# Nanobody mutations against a Parvularcula phosphatase

The target is a TIGR01244 family phosphatase from Parvularcula.

Target sequence: MDRPLNGRITVAGQISPDQLPAIKASGHNVLVDSRPDQEVGDDLQSERMRIAAEAAGLTFHYIPMTPGQMPEPSAVADFLAALQGGKVFAYCGGGPRAIVLASFAAAQEGKPIEEILDDARSAGIDLSPARQQLIERGASEG

Starting nanobody, numbered sequentially along the chain: DVQLQASGGGSVQAGGSLRLSCVASQNISGFYDMGWYRQVPGSQRERVALIGDFFIVYAGSVEGRFTISRDNAKNSIYLQMNNLKPEDSAVYYCRARSKRDYWGQGTQVTVSS

Predicted complex (target, then binder):
């Protein structure tokens, strides 16, 4: 099930290629695939998702996230670049990784920590365990 | 190999509370995440709660009623289950995830109306 994280980002667990026209029609410009290819079968590989996304008129970014790890600075930078293309639909397997990645991107933009945590909670994830890491990566405390 | 020992199940009236514990045979700080899953006969296991270094997730049906926590010093995770409902009755399994999955034996929770 997809969920808005904020006005620029929707997050979801695994999606299928046939959902991409509807994702485009709902106002998204960019698809971010954060699920490593090693986790999926042939029909859901990033190459297949890229082809389907581009056919639907979405710009595609593959930003794989290893489960349980804090996003690498390069992954955060890639996500911020994806946001320059417009409204982002970001997915992973179960949803937590896409939210974690997007939240660290918001932290790097200097967004308030309480806003980041509230947005994530509204999208179904409690990021309070990452509070200090988000602040260290740039989230403001005021 | 990693062993997970789940405990704390039992029988309780609707509205009651139970606390599940899962103890790992090794240091849990090396796992990607740990969590609780549940299964009723004839159904697939479903995720109840998940805890990692950076996040906590709950199934919608338990949010606000269940709390997952982790104690690295005791190599343990816990599931505090409040305001239990008959539909929470299931076998509850602890899972630890790294490059491979490890599962506990399960502990039965039975909630009567």
């Amino acid at each position: 099930m997809d969920r808005p994280l904020n006005g620029r980002i929707t997050v979801a667990g695994q999606i299928s290629p046939d959902q991409l026209p509807a994702i485009k029609a709902s106002g998204h410009n960019v698809l971010v695939d954060s699920r490593p290819d090693q986790e999926v079968g042939d029909d859901l590989q990033s190459e297949r998702m890229r082809i389907a996304a581009e056919a639907a008129g979405l710009t595609f970014h593959y930003i794989p996230m290893t489960p349980g790890q804090m996003p690498e600075p390069s992954a955060v930078a890639d996500f911020l670049a994806a946001l320059q293309g417009g409204k982002v639909f970001a997915y992973c397997g179960g949803g937590p990784r896409a939210i974690v990645l997007a939240s660290f991107a918001a932290a790097q933009e200097g967004k308030p920590i309480e806003e980041i945590l509230d947005d994530a909670r509204s999208a179904g994830i409690d990021l309070s365990p990452a509070r200090q890491q988000l602040i260290e990566r740039g989230a403001s405390e005021g | 190999d990693v062993q997970l020992q789940a405990s704390g199940g039992g029988s309780v009236q609707a509205g009651g509370s139970l606390r599940l514990s899962c103890v790992a045979s090794q240091n849990i700080s090396g796992f990607y995440d740990m969590g609780w899953y549940r299964q009723v006969p004839g159904s697939q296991r479903e995720r109840v709660a998940l805890i990692g270094d950076f996040f906590i997730v709950y199934a919608g049906s338990v949010e606000g009623r269940f709390t997952i926590s982790r104690d690295n010093a005791k190599n343990s995770i816990y599931l505090q289950m409040n305001n239990l409902k008959p539909e929470d009755s299931a076998v509850y399994y602890c899972r630890a995830r790294s490059k491979r999955d490890y599962w506990g034996q399960g502990t039965q929770v039975t909630v009567s109306s």

However plausible they look, all structures and binding effects here are computed, not measured.

## 1. How does p.Tyr32His affect the starting binder?

The mutant probably underperforms it, so the starting sequence remains the working design, the best so far. The binder's Tyr32, in CDR1, rests against Pro67 and Gly68 in a target loop. The smaller, more polar histidine keeps only Pro67 and may be a poorer partner for that nonpolar ring.

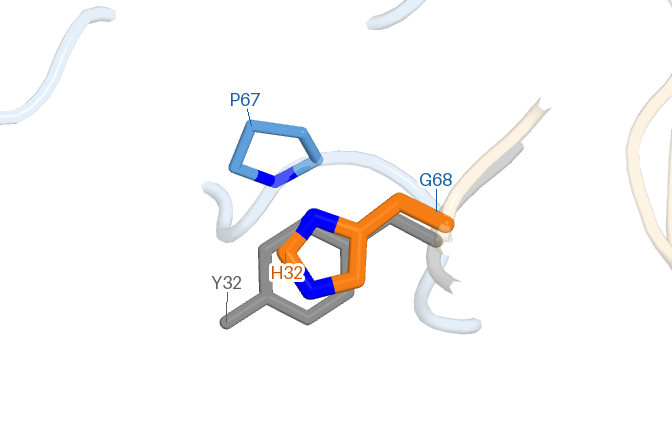
The p.Tyr32His mutation beside target Pro67 and Gly68, with the old side chain gray, the new one orange and target residues blue. Only one of the repeated predictions is pictured each time, with dashes for its possible hydrogen bonds; some don't hold up in repeat predictions, and the text doesn't count them.

## 2. Do p.Ile56Val and p.Arg97Ile make this a better binder?

No, the prediction is a worse one. In CDR2, valine keeps Ile56's backbone hydrogen bond to target Asp126 but, being a carbon shorter, loses the packing against Asp126 and Pro129. Binder position 97, in CDR3, only grazes target Pro67 before and after. The binder's Tyr32 also leaves Pro67, and its Arg47 approaches the like-charged target Arg3. Lost packing is a plausible cause, though neither mutation is tested alone.

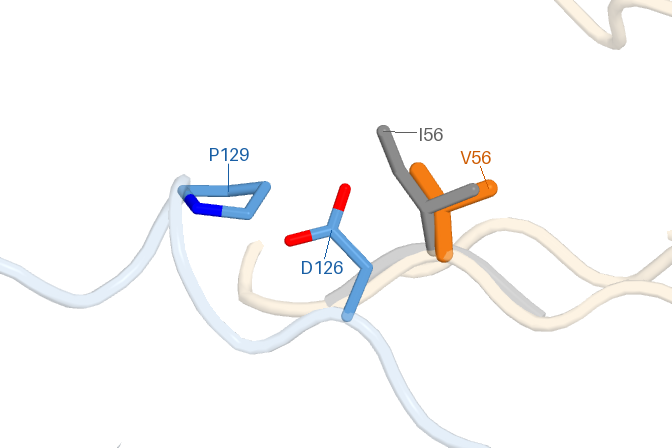
The p.Ile56Val mutation with target Asp126 and Pro129.

## 3. Does p.Phe54His improve binding to the target?

No, it makes predicted binding far worse. The binder's Phe54, in CDR2, lies against target Gln69, Met70, Ala130 and Gln133. With histidine, the binder cannot be placed reliably, so there are no new contacts to compare. The patch around Met70 and Ala130 may tolerate a polar ring poorly.

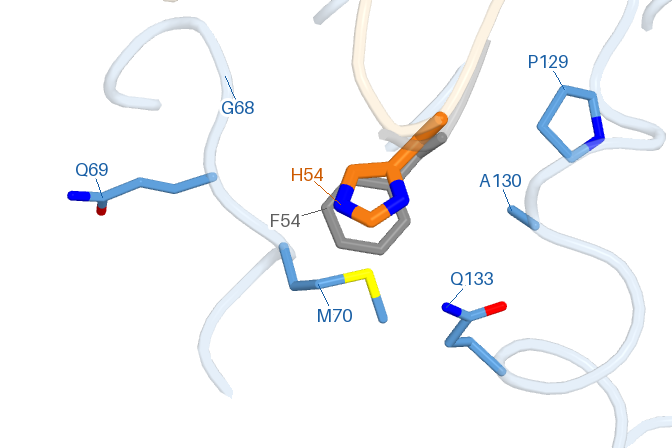
The p.Phe54His mutation with target Gln69, Met70, Ala130 and Gln133.

## 4. How do p.Tyr32His and p.Arg97Val compare with the working design?

The mutant probably falls far short. Binder Tyr32 and Arg97 both start beside target Pro67, and replacing them leaves no trustworthy binding position. Histidine alone does less harm, so valine appears to add to the damage, for reasons the contacts do not reveal.

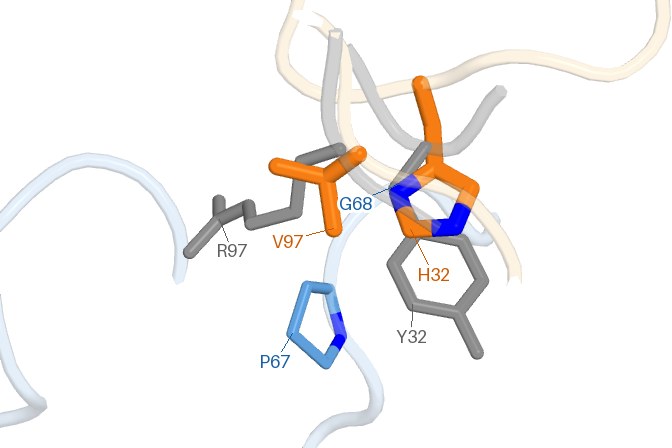
The p.Tyr32His and p.Arg97Val mutations, laid onto the earlier design's pose, with target Pro67 and Gly68.

## 5. Does p.Arg97Glu make this a better binder?

No, it is predicted to be about the same and is not kept. Glutamate, like arginine, just brushes target Pro67. The binder's Tyr32 loses Pro67, while its Asp33 takes up that contact and hydrogen-bonds to the backbone of target Gly68. These shifts may cancel, and the charge at binder position 97 seems to matter little here.

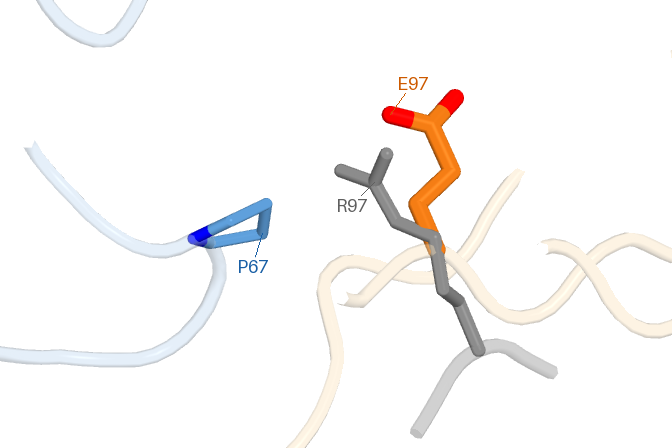
The p.Arg97Glu mutation beside target Pro67.

## 6. Do p.Phe54Leu and p.Arg100Lys improve binding to the target?

Yes, predicted binding improves, and this mutant becomes the working design. Leucine keeps phenylalanine's contacts with target Met70 and Ala130 but gives up Gln69 and Gln133. Binder position 100, in CDR3, has no lasting target contact as arginine or lysine. A compact hydrophobic side chain may suit the methionine and alanine better than a ring, although lysine could contribute indirectly.

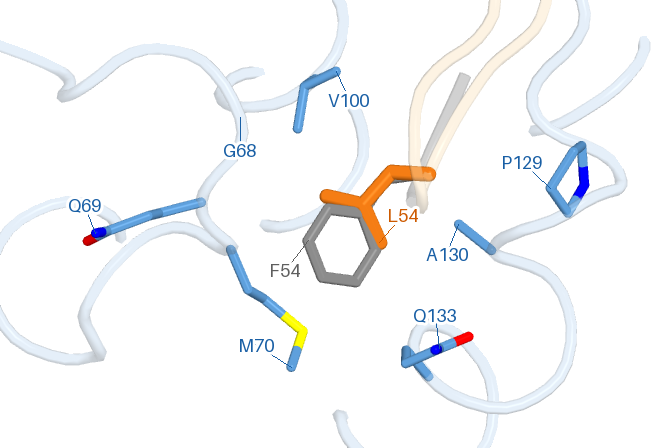
The p.Phe54Leu mutation with target Gln69, Met70, Ala130 and Gln133.

## 7. How do p.Tyr32Pro and p.Asp53Asn affect this binder?

The mutant probably underperforms the working design by a wide margin. Proline retains tyrosine's contact with target Pro67. In CDR2, Asp53 only skims target Pro129, whereas asparagine hydrogen-bonds to the backbone of target Gly68. These contacts do not explain the decline. Proline may constrain CDR1 awkwardly, or the lost negative charge may matter.

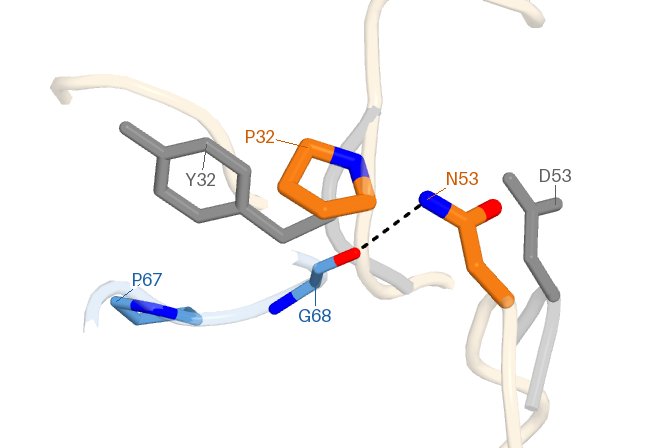
The p.Tyr32Pro and p.Asp53Asn mutations with target Pro67 and Gly68.

## 8. Does p.Tyr32Ala make this a better binder?

No, it is expected to be about equal, so the working design stands. Alanine still meets target Pro67 with only a methyl group. The tyrosine ring therefore seems dispensable, and size alone is unlikely to explain histidine's earlier penalty.

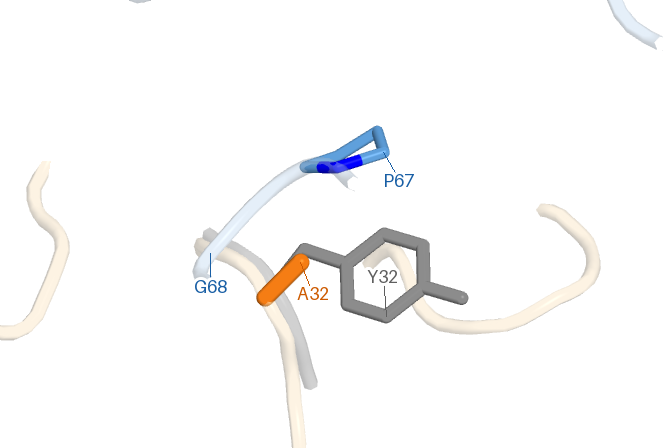
The p.Tyr32Ala mutation beside target Pro67 and Gly68.

## 9. Does p.Arg97Leu improve binding to the target?

No, it is roughly neutral in the prediction and is set aside. Leucine keeps the contact with target Pro67 and removes a positive charge near the target's own Arg97. Binder Asp33 gains Pro67 and a hydrogen bond to the Gly68 backbone, and binder Leu54 reaches target Phe104. However, binder Tyr32, Ile56 and Val57 lose packing against Pro67, Asp126 and Ile125, respectively. The gains and losses plausibly balance.

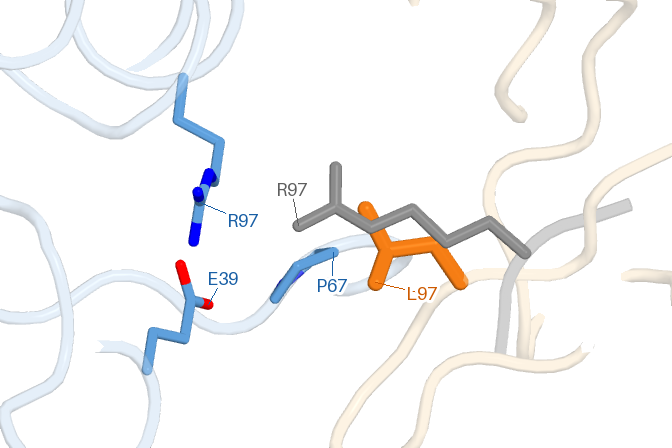
The p.Arg97Leu mutation with target Glu39, Pro67 and Arg97.

## 10. How does p.Phe55Tyr compare with the working design?

It probably outperforms the working design and replaces it. The binder's Phe55, in CDR2, sits against Pro96 in a target helix and Ile125 in a target loop. Tyrosine keeps both and also reaches target Gly68, while binder Leu54 regains target Gln69. The added hydroxyl likely offers a polar tip to the loop backbone while the ring preserves the hydrophobic fit.

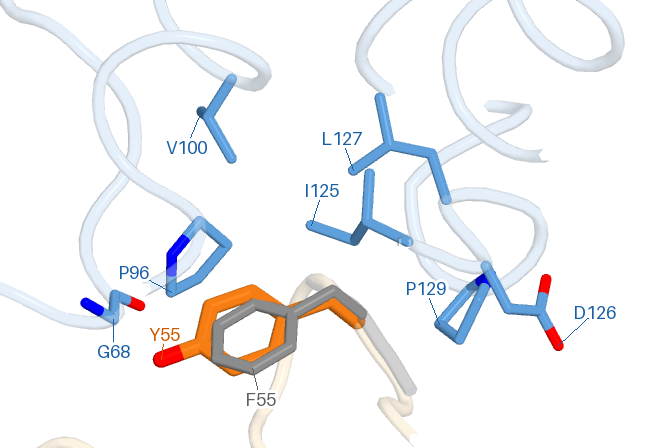
The p.Phe55Tyr mutation with target Gly68, Pro96 and Ile125.

## 11. Do p.Asp53Asn and p.Leu54Phe make this a better binder?

No, a worse one is predicted. Asparagine adds only a glancing contact with target Gly68 to aspartate's with Pro129. Phenylalanine keeps leucine's partners, Gln69, Met70 and Ala130, and adds Gly68 and Gln133, but binder Tyr55 loses Gly68. The larger ring may crowd its neighbor, though asparagine could share the blame.

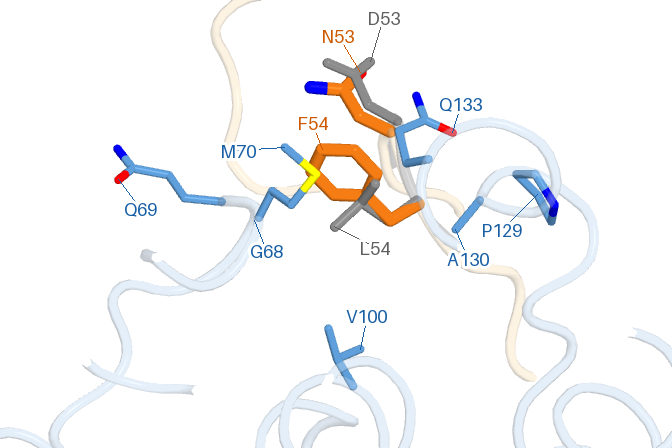
The p.Leu54Phe and p.Asp53Asn mutations with target Gly68, Gln69, Met70, Pro129, Ala130 and Gln133.

## 12. Do p.Tyr55Phe and p.Ile56Leu improve binding to the target?

No, they weaken predicted binding. Phenylalanine holds target Pro96 and Ile125 but loses Gly68, and binder Leu54 loses target Gln69, reversing the earlier gain. Leu56 keeps the backbone hydrogen bond and packing with target Asp126 but misses Pro129. Removing the hydroxyl probably costs something, and isoleucine's branching may suit Pro129 better.

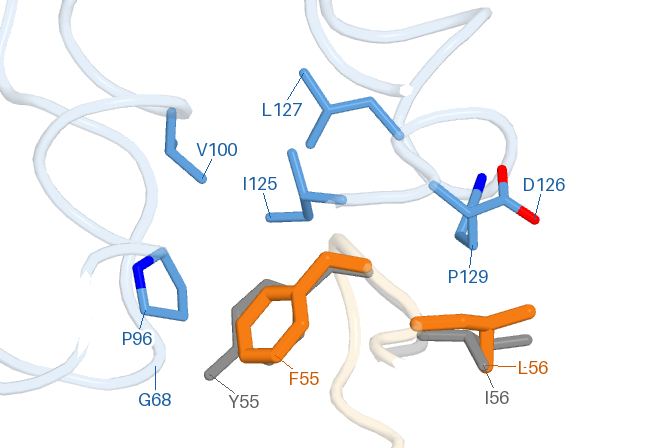
The p.Tyr55Phe and p.Ile56Leu mutations with target Gly68, Pro96, Ile125, Asp126 and Pro129.

## 13. How does p.Leu54Tyr affect this binder?

The mutant probably trails the working design. Tyrosine retains leucine's contacts with target Gln69, Met70 and Ala130 and extends to Gln133, yet the extra reach does not pay. As a lone mutation, it strengthens the inference that this patch prefers a compact aliphatic side chain to a ring.

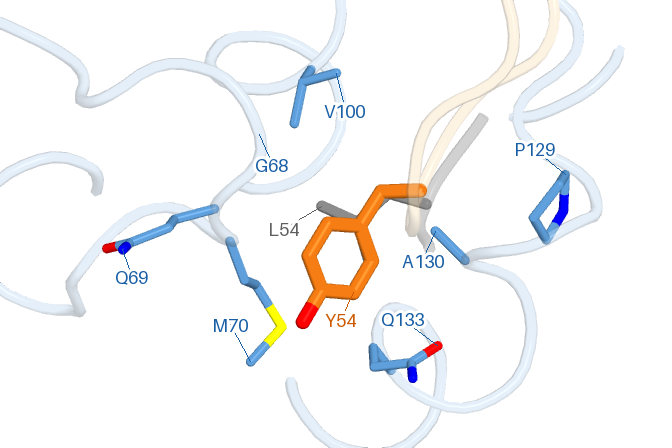
The p.Leu54Tyr mutation with target Gln69, Met70, Ala130 and Gln133.

## 14. Do p.Leu54Phe and p.Tyr55Leu make this a better binder?

No, the prediction is a far worse one. In the working design, these two positions cover target Gly68 through Met70, Pro96, Ile125 and Ala130, but the mutant has no dependable placement. Phe54 is compatible with a defined interface in earlier designs, so losing the ring at binder position 55 is the likelier cause, though it is not tested alone.

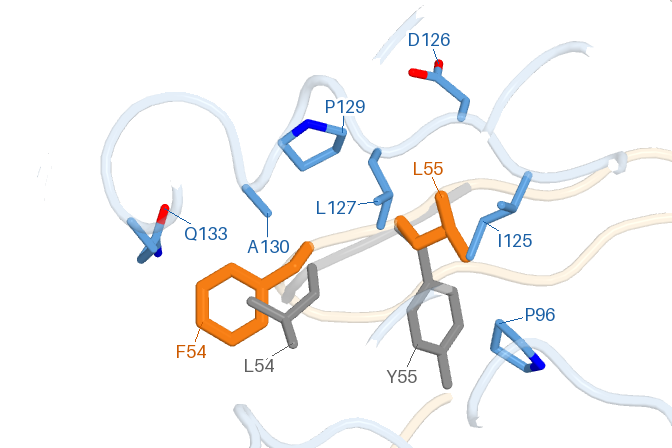
The p.Leu54Phe and p.Tyr55Leu mutations, laid onto the earlier design's pose, with target Pro96, Ile125, Ala130 and Gln133.

## 15. Does p.Val57Arg improve binding to the target?

No, it makes modelled binding worse. Arginine keeps this CDR2 position's contact with target Ile125 and adds a hydrogen bond to the backbone of target Gly94, but binder Tyr55 loses target Gly68. The new bond may not repay the cost of confining a long, charged side chain and disturbing the tyrosine.

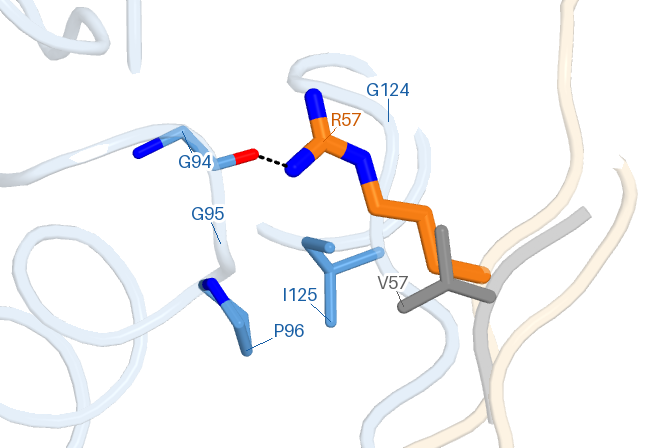
The p.Val57Arg mutation with target Gly94 and Ile125.

## 16. How do p.Tyr32Gly and p.Asp33Glu compare with the working design?

The mutant probably outperforms it and is carried forward. In CDR1, Tyr32 lies against target Thr66 and Pro67, whereas glycine only brushes Pro67 and Gly68. Asp33 has no persistent target contact, but the longer glutamate reaches Pro67. Binder Arg97 also gains a salt bridge with Glu39 in a target helix. Removing the ring may make room for this arrangement, although neither mutation can be credited alone.

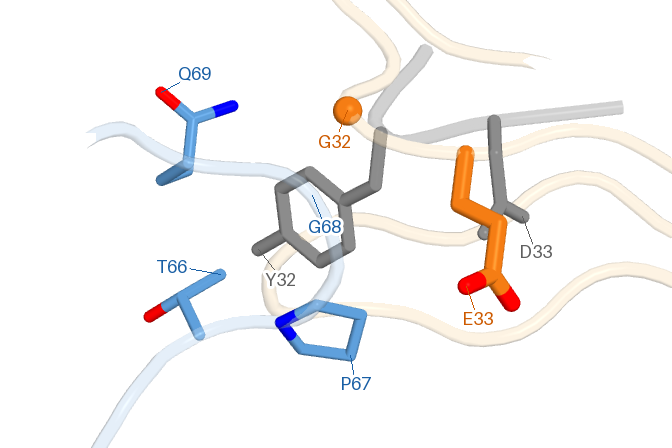
The p.Tyr32Gly and p.Asp33Glu mutations with target Thr66, Pro67 and Gly68.

## What does this target want from a binder?

The best design overall carries p.Tyr32Gly, p.Asp33Glu, p.Phe54Leu, p.Phe55Tyr and p.Arg100Lys. It is predicted to bind far better than the starting nanobody, with a confidently modelled interface.

Final sequence: DVQLQASGGGSVQAGGSLRLSCVASQNISGFGEMGWYRQVPGSQRERVALIGDLYIVYAGSVEGRFTISRDNAKNSIYLQMNNLKPEDSAVYYCRARSKKDYWGQGTQVTVSS

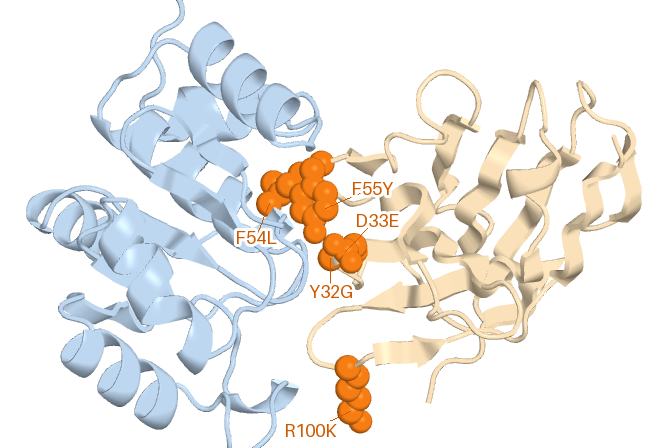
The final complex, with the target pale blue, the binder pale orange and side chains that differ from the start as orange spheres.

The predictions favor an interface carried by binder positions 54 to 57. Position 54 does best with a compact hydrophobic leucine against target Met70 and Ala130. Position 55 favors tyrosine, which in the final design contacts target Pro96, Val100 and Ile125 and hydrogen-bonds to the Gly68 backbone. Ile56 pairs backbones with target Asp126 and covers Pro129, while the small, nonpolar Val57 rests on Ile125.

Around target Pro67, the predictions favor binder Gly32 together with Glu33. Binder Arg97 pairs with target Glu39 despite lying near the target's Arg97, although glutamate and leucine serve about equally well in earlier designs.

The predictions argue against rings at binder position 54, especially histidine, and against histidine at 32 or arginine at 57. Pro32, Asn53, Leu55, Val56, Leu56, Ile97 and Val97 appear only in poorer double mutants, so they warrant caution. Added contacts alone are an unreliable guide, particularly when Tyr55 loses its hold on target Gly68.